# Nanobody mutations against a RelE/ParE family toxin

The target is a type II toxin-antitoxin system RelE/ParE family toxin from Mucilaginibacter.

Target sequence: MDEFEIFWSDEARKTFVEVIEYLEYKWTIKEINDFISRTDSILIKIRTNPFLFQQHKNDPSIRQAVLHPNVSLLYRVTDDQKIIFLLTFWDNRQDSERLKIE

Starting nanobody, numbered sequentially along the chain: QVQLQESGGGLVQAGGSLRLSCAAAGRTRFLRTMGWFRQAPGKEREFVGTMNLRSGSTYYADSVKGRFIISRDNAKNTVYLQMNSLKPEDTAVYYCAASYLYRRTRQDFLYWGQGTQVTVSS

Every structure and outcome here is a computed prediction, and none comes from measurement.

## Candidate 1: Y100K+F109G+L110Q

When you put Y100K+F109G+L110Q into the binder, predicted affinity falls sharply. In the starting CDR3 loop, Y100 rests on target F16 and I20, L110 lies against target W8, R13 and F16, and the F109 backbone hydrogen-bonds to target R13. The candidate has no reliable pose, plausibly because polar side chains suit this largely hydrophobic patch poorly. The starting design remains the template, the best design so far and the basis for further mutations.

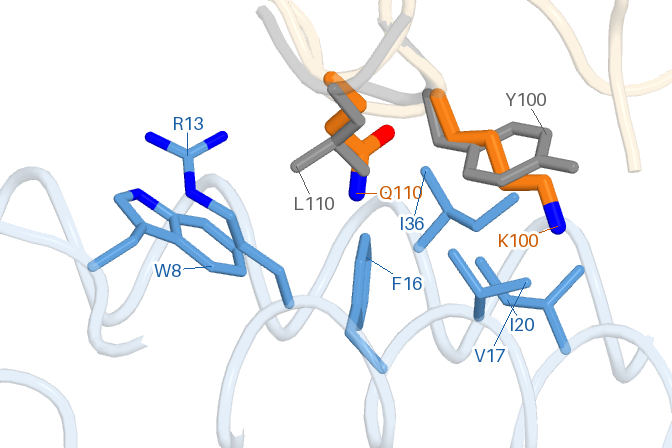
Y100K and L110Q laid onto the earlier pose, with old side chains gray, new ones orange, and target residues including W8, F16 and I20 blue. Here and below, any dashes link polar atoms that lie close in one sampled model; some don't hold up in repeat predictions, and the text doesn't count them.

## Candidate 2: Y102N+F109M

Predicted binding after Y102N+F109M is stronger. Y102 leans against target D40, whereas N102 hydrogen-bonds to it through its own backbone. M109 keeps the backbone bond to target R13. A smaller residue at 102 may let the loop settle closer, though either mutation could supply the gain. This candidate becomes the template.

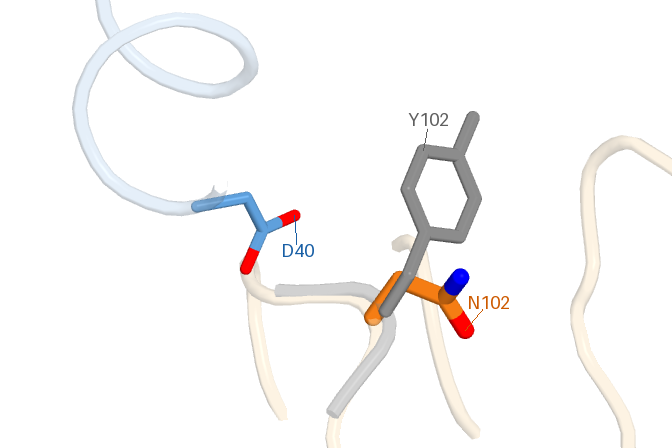
Y102N beside target D40.

## Candidate 3: Y100Q+D108P+Y111W

Against the template, Y100Q+D108P+Y111W loses heavily on predicted affinity. In the template's CDR3, Y100 covers target F16 and I20, Y111 meets target V17, and D108 grazes target W8. The candidate cannot be placed with confidence, so lost packing and a proline-constrained loop are only possible explanations.

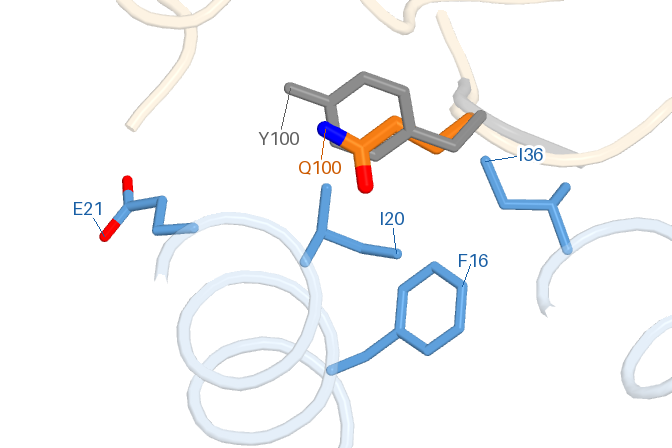
Y100Q near target F16, I20, E21 and I36.

## Candidate 4: R32M+Y100H+D108E

After R32M+Y100H+D108E, the binder is expected to hold the target more loosely than the template does. R32, in CDR1, hydrogen-bonds to target N33 and S37 and lies against I36. Methionine loses those bonds and only brushes I36. H100 and E108 keep their predecessors' contacts, making R32M the likeliest cause, although it is not tested alone.

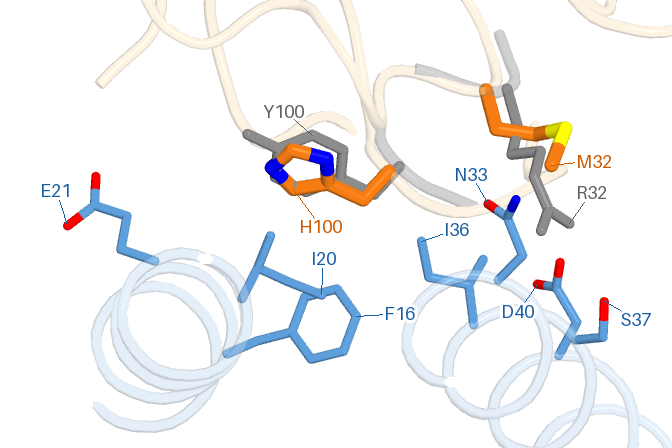
Y100H and R32M with target F16, I20, N33, I36 and S37.

## Candidate 5: L110W

With L110W in the binder, modelled affinity falls. The CDR3 leucine sits against target F16, while tryptophan merely skims target R13. New contacts from binder Q107 to target E5 and from binder M109 to target W8 do not compensate. The indole is probably too bulky for the space leucine fills.

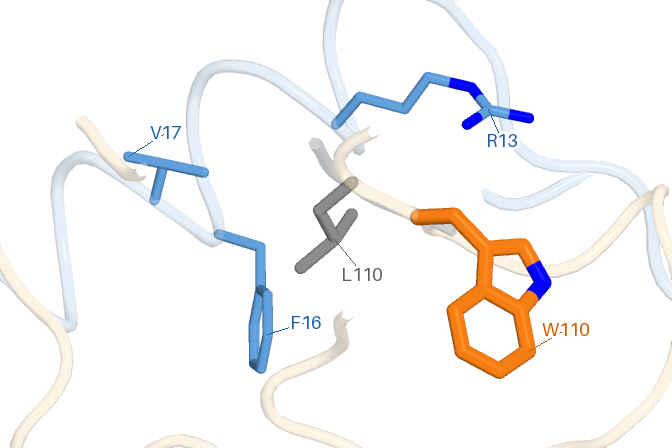
L110W near target R13, F16 and V17.

## Candidate 6: F30H+R32L+Y100H

Computed binding after F30H+R32L+Y100H is much weaker. In the template, F30 of CDR1 nestles among target E24, I29, I32, N33 and I36. Histidine is more polar there, leucine cannot reproduce R32's side-chain hydrogen bonds, and the ring facing target F16 and I20 shrinks. No dependable pose emerges, and these effects cannot be separated.

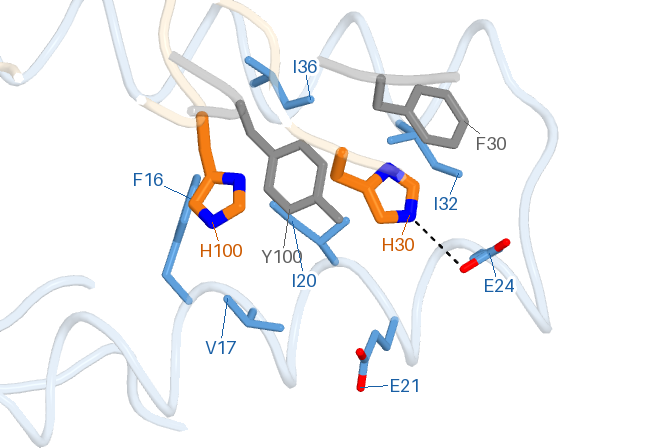
F30H and Y100H with target F16, I20, E24, I32 and I36.

## Candidate 7: Y111N

The Y111N candidate loses to the template on predicted affinity. Y111 rests on target V17, but asparagine makes no lasting contact. A short polar side chain seems a poor partner for this nonpolar spot on the helix.

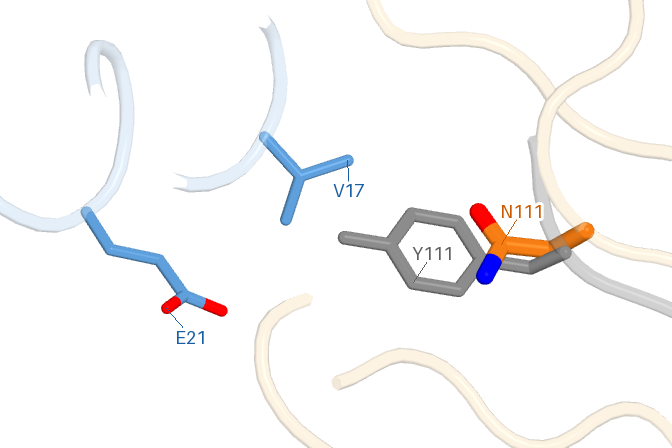
Y111N near target V17 and E21.

## Candidate 8: F30D+L101E+Y111F

After F30D+L101E+Y111F, the binder's modelled grip is looser than the template's. L101, in CDR3, normally fits among target W8, F16, T39 and D40, while F30 covers the target's isoleucine cluster and Y111 its V17. The candidate adopts a different pose, with none of the new residues in steady contact. Carboxylates are probably unwelcome on these hydrophobic surfaces, especially near target E24 and D40.

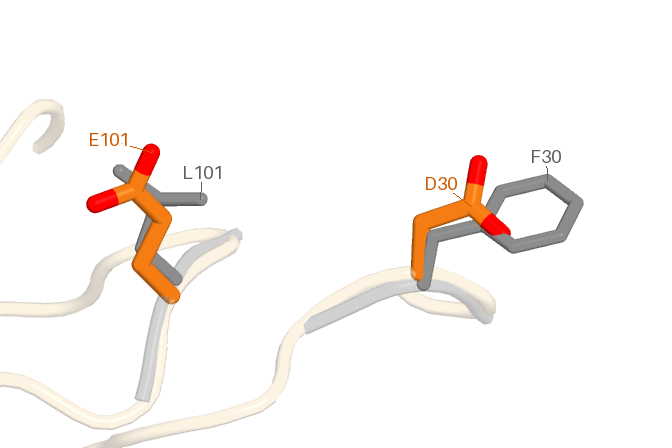
F30D and L101E, with the old binder laid onto the new pose and no target residue close enough to draw.

## Candidate 9: Y111L

When you introduce Y111L, predicted affinity drops steeply. Contact with target V17 disappears and the pose shifts. Binder R27 also leaves target E21, and binder R32 loses its bond to target S37. Hydrophobicity alone appears insufficient: as both leucine and asparagine fall short, tyrosine's shape and reach may help position the whole binder.

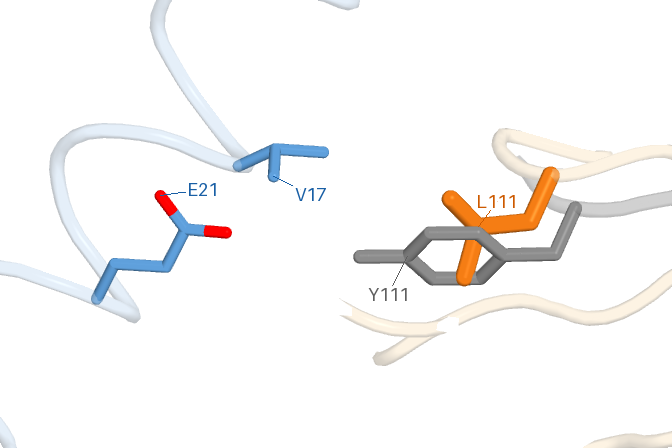
Y111L near target V17 and E21.

## Candidate 10: F30M+Y100W+N102K

Binding after F30M+Y100W+N102K is predicted to be far weaker. The mutations affect the packing around target I32 and I36, the ring over target F16 and I20, and the residue bonded to target D40. Methionine and tryptophan remain hydrophobic, so shape may matter, but without a trustworthy pose the cause stays open.

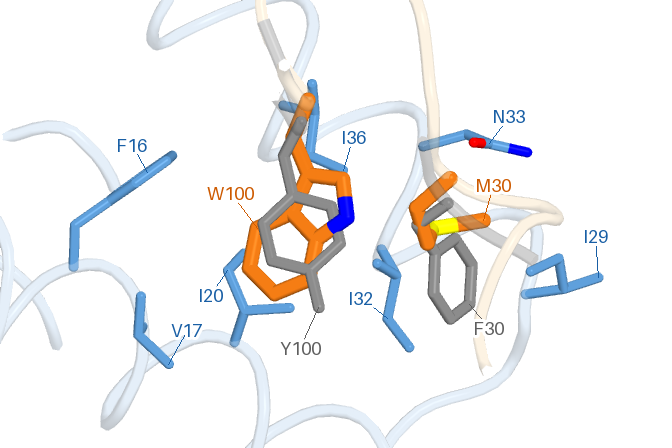
F30M and Y100W with target F16, I20, I29, I32 and I36.

## Candidate 11: F30L+Y100G+Q107D

Against the template, F30L+Y100G+Q107D loses by a wide margin on computed affinity. The aromatic rings facing the target helices are gone, as is Q107, which touches target F7 and hydrogen-bonds to R13. Lost packing is a reasonable guess, but the pose is uncertain, and this result alone cannot assign blame.

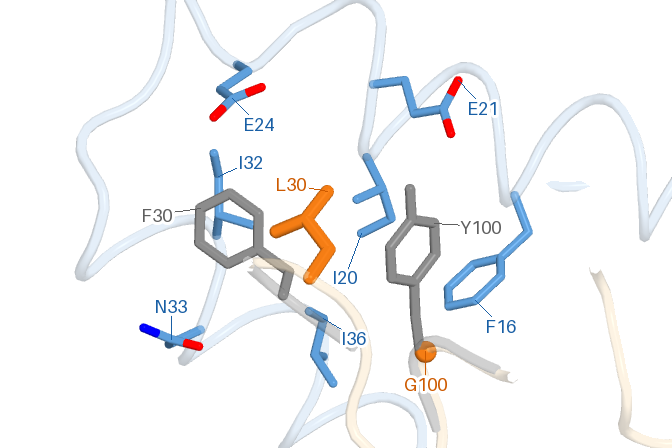
F30L and Y100G laid onto the earlier pose, near target F16, I20, I32 and I36.

## Candidate 12: Q107D

After Q107D alone, the binder is predicted to hold on more tightly than the template does. This CDR3 aspartate keeps the contact with target F7 and the backbone bond to R13. It also forms a salt bridge with target R13 and a hydrogen bond to the backbone of W8, either of which may explain the gain. Candidate 11's loss therefore probably involves its other mutations. Q107D joins the template.

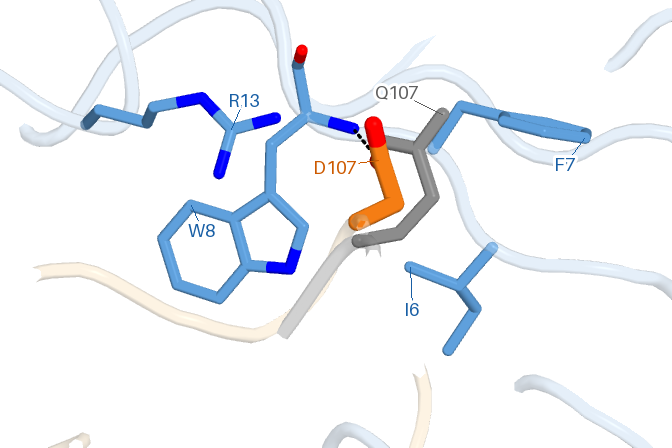
Q107D with target I6, F7, W8 and R13.

## Candidate 13: D108A

When you put D108A into the binder, predicted affinity holds about level. A hydrogen bond to target W8 gives way to nonpolar packing against it, and binder D107 loses its salt bridge with target R13. These changes may offset each other, or the bridge may contribute little. The template is unchanged.

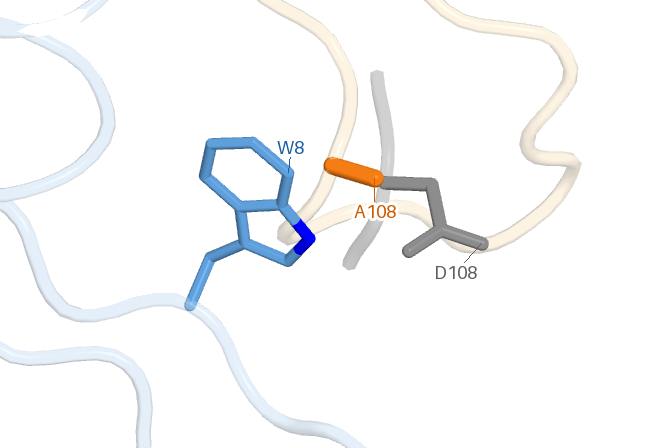
D108A beside target W8.

## Candidate 14: R27A+D108E+L110I

Modelled binding after R27A+D108E+L110I is much weaker. R27A removes CDR1's salt bridge to target E24, E108 no longer hydrogen-bonds to target W8, and I110 keeps target F16 but loses R13. Binder D107 also gives up its W8 bond and R13 salt bridge. Together these losses seem to outweigh a new bridge between binder R103 and target D40.

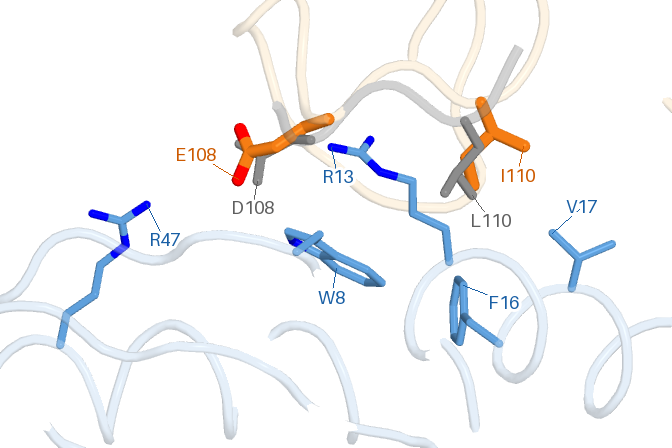
L110I and D108E with target W8, R13, F16, V17 and R47.

## Candidate 15: Y100H+D107S+D108A

Against the template, Y100H+D107S+D108A wins on predicted affinity. H100 stays on target I20 but leaves F16. S107 gives up target F7 and the R13 salt bridge, retains the hydrogen bonds to W8 and R13, and now lies against W8. A108 swaps its hydrogen bond for packing on that same tryptophan.

Small side chains may fit more snugly around W8. D108A alone is neutral, so the gain presumably needs at least one of the other mutations. All three enter the template.

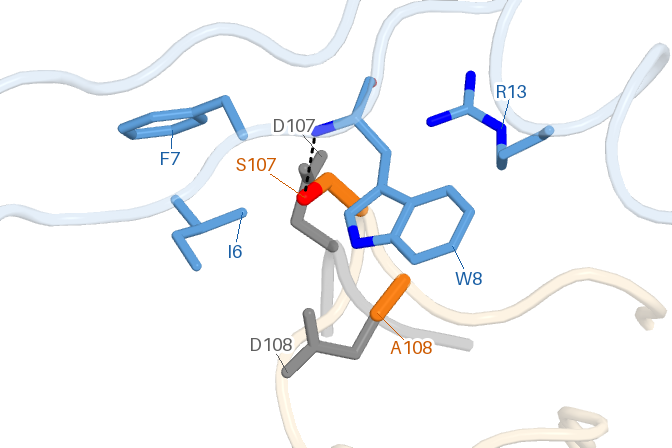
D107S and D108A with target I6, F7, W8 and R13.

## Candidate 16: R54N+R104K

After R54N+R104K, the binder is expected to hold on about as tightly as the template does. R54, in CDR2, only grazes target S37, and asparagine loses that touch. Neither residue at CDR3 position 104 engages the target steadily. Binder H100 regains target F16 without evident benefit, and the template stays.

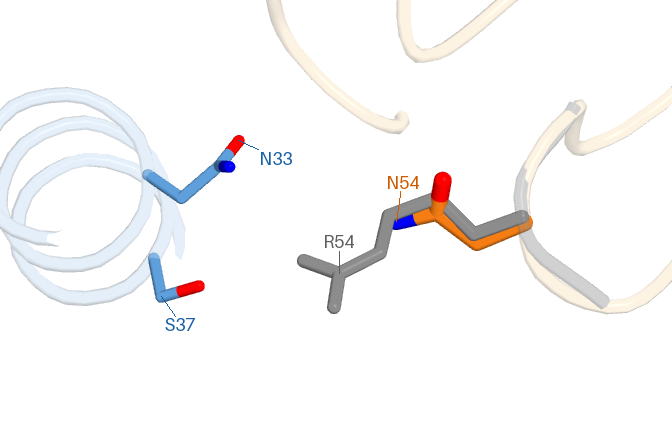
R54N near target N33 and S37.

## Candidate 17: H100V+R103V+A108I

With H100V+R103V+A108I in place, computed affinity falls sharply. In the template, H100 meets target I20, A108 meets target W8, and R103 lies on target L43, close to the like-charged R47. Any relief of that repulsion may be outweighed by poorly fitting branched side chains, but there is no reliable pose to check.

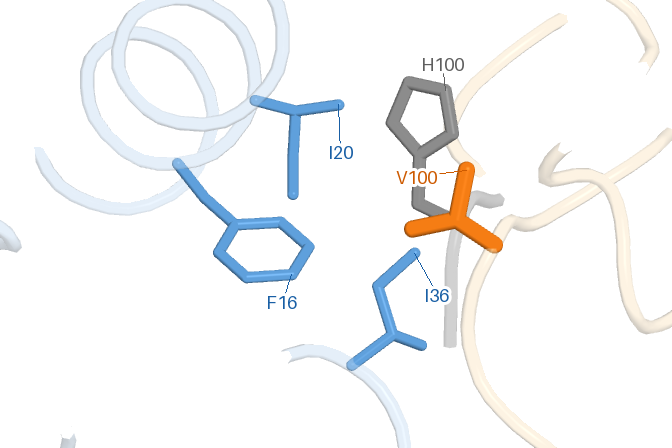
H100V near target F16, I20 and I36.

## Candidate 18: R54N

Predicted binding after R54N alone is essentially the same. The faint contact with target S37 disappears again, supporting the view that this arginine contributes little. The mutation is not carried forward.

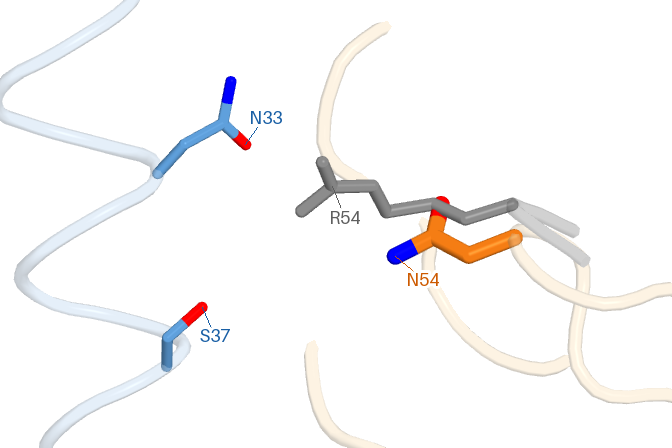
R54N with target N33 and S37.

## Candidate 19: R29S+N102L

The R29S+N102L candidate trails the template on modelled affinity. R29, in CDR1, lies against target I29, and serine loses that contact. L102 preserves the backbone bond to target D40, and binder H100 picks up target F16. The shortened side chain at 29 is the more visible explanation, though N102L may contribute.

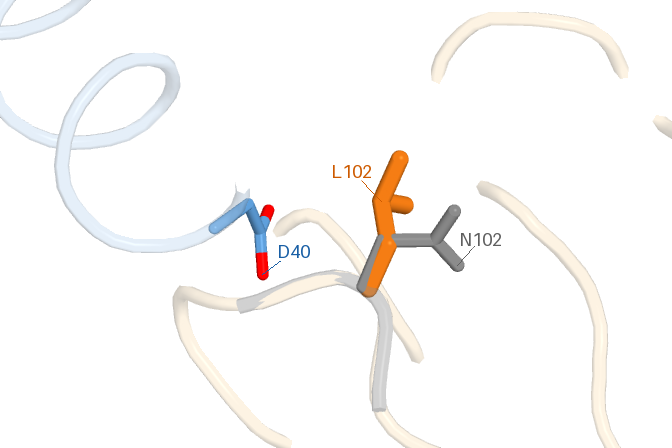
N102L beside target D40.

## The final design

The best design overall is candidate 15, which differs from the start by Y100H+Y102N+Q107S+D108A+F109M. Its predicted binding is far stronger than the starting nanobody's, and its interface is modelled with confidence.

Final sequence: QVQLQESGGGLVQAGGSLRLSCAAAGRTRFLRTMGWFRQAPGKEREFVGTMNLRSGSTYYADSVKGRFIISRDNAKNTVYLQMNSLKPEDTAVYYCAASHLNRRTRSAMLYWGQGTQVTVSS

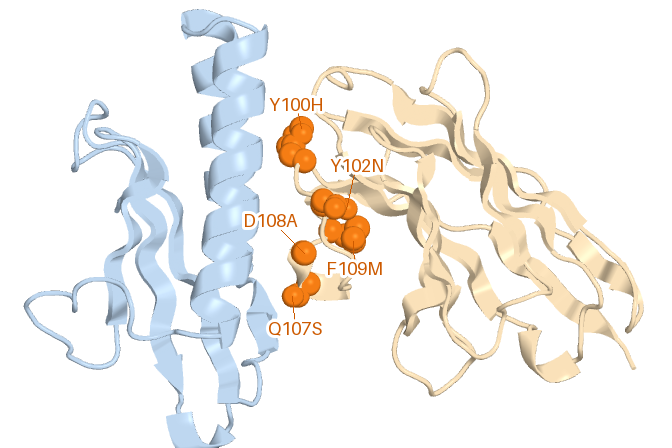
The whole final complex, with the target pale blue, the binder pale orange, and side chains that differ from the start as orange spheres.

## What this target wants from a binder

The predictions favor well-fitted hydrophobic cover for the target's helices. Leucine at binder position 110, against target F16, and tyrosine at 111, against target V17, have the clearest support, since single mutations at either weaken predicted binding. Binder F30 in the isoleucine cluster and L101 near target W8 and F16 also look central, though they change only in combinations. Position 100 accommodates tyrosine or histidine against target I20.

Along the target strand, the favored design has small residues: serine at 107, hydrogen-bonded to the W8 backbone, and alanine at 108. Aspartate at 107 makes that bond too and outperforms glutamine. N102, whose backbone bonds to target D40, and M109 are favored as a pair. In CDR1, the predictions support keeping arginine at 27 for target E24, at 29 for target I29, and at 32 for target N33 and S37. Binder positions 54 and 104 tolerate the changes tried.

The predictions argue against tryptophan at 110, leucine or asparagine at 111, acidic residues at 30 and 101 together, and replacing several hydrophobic anchors at once.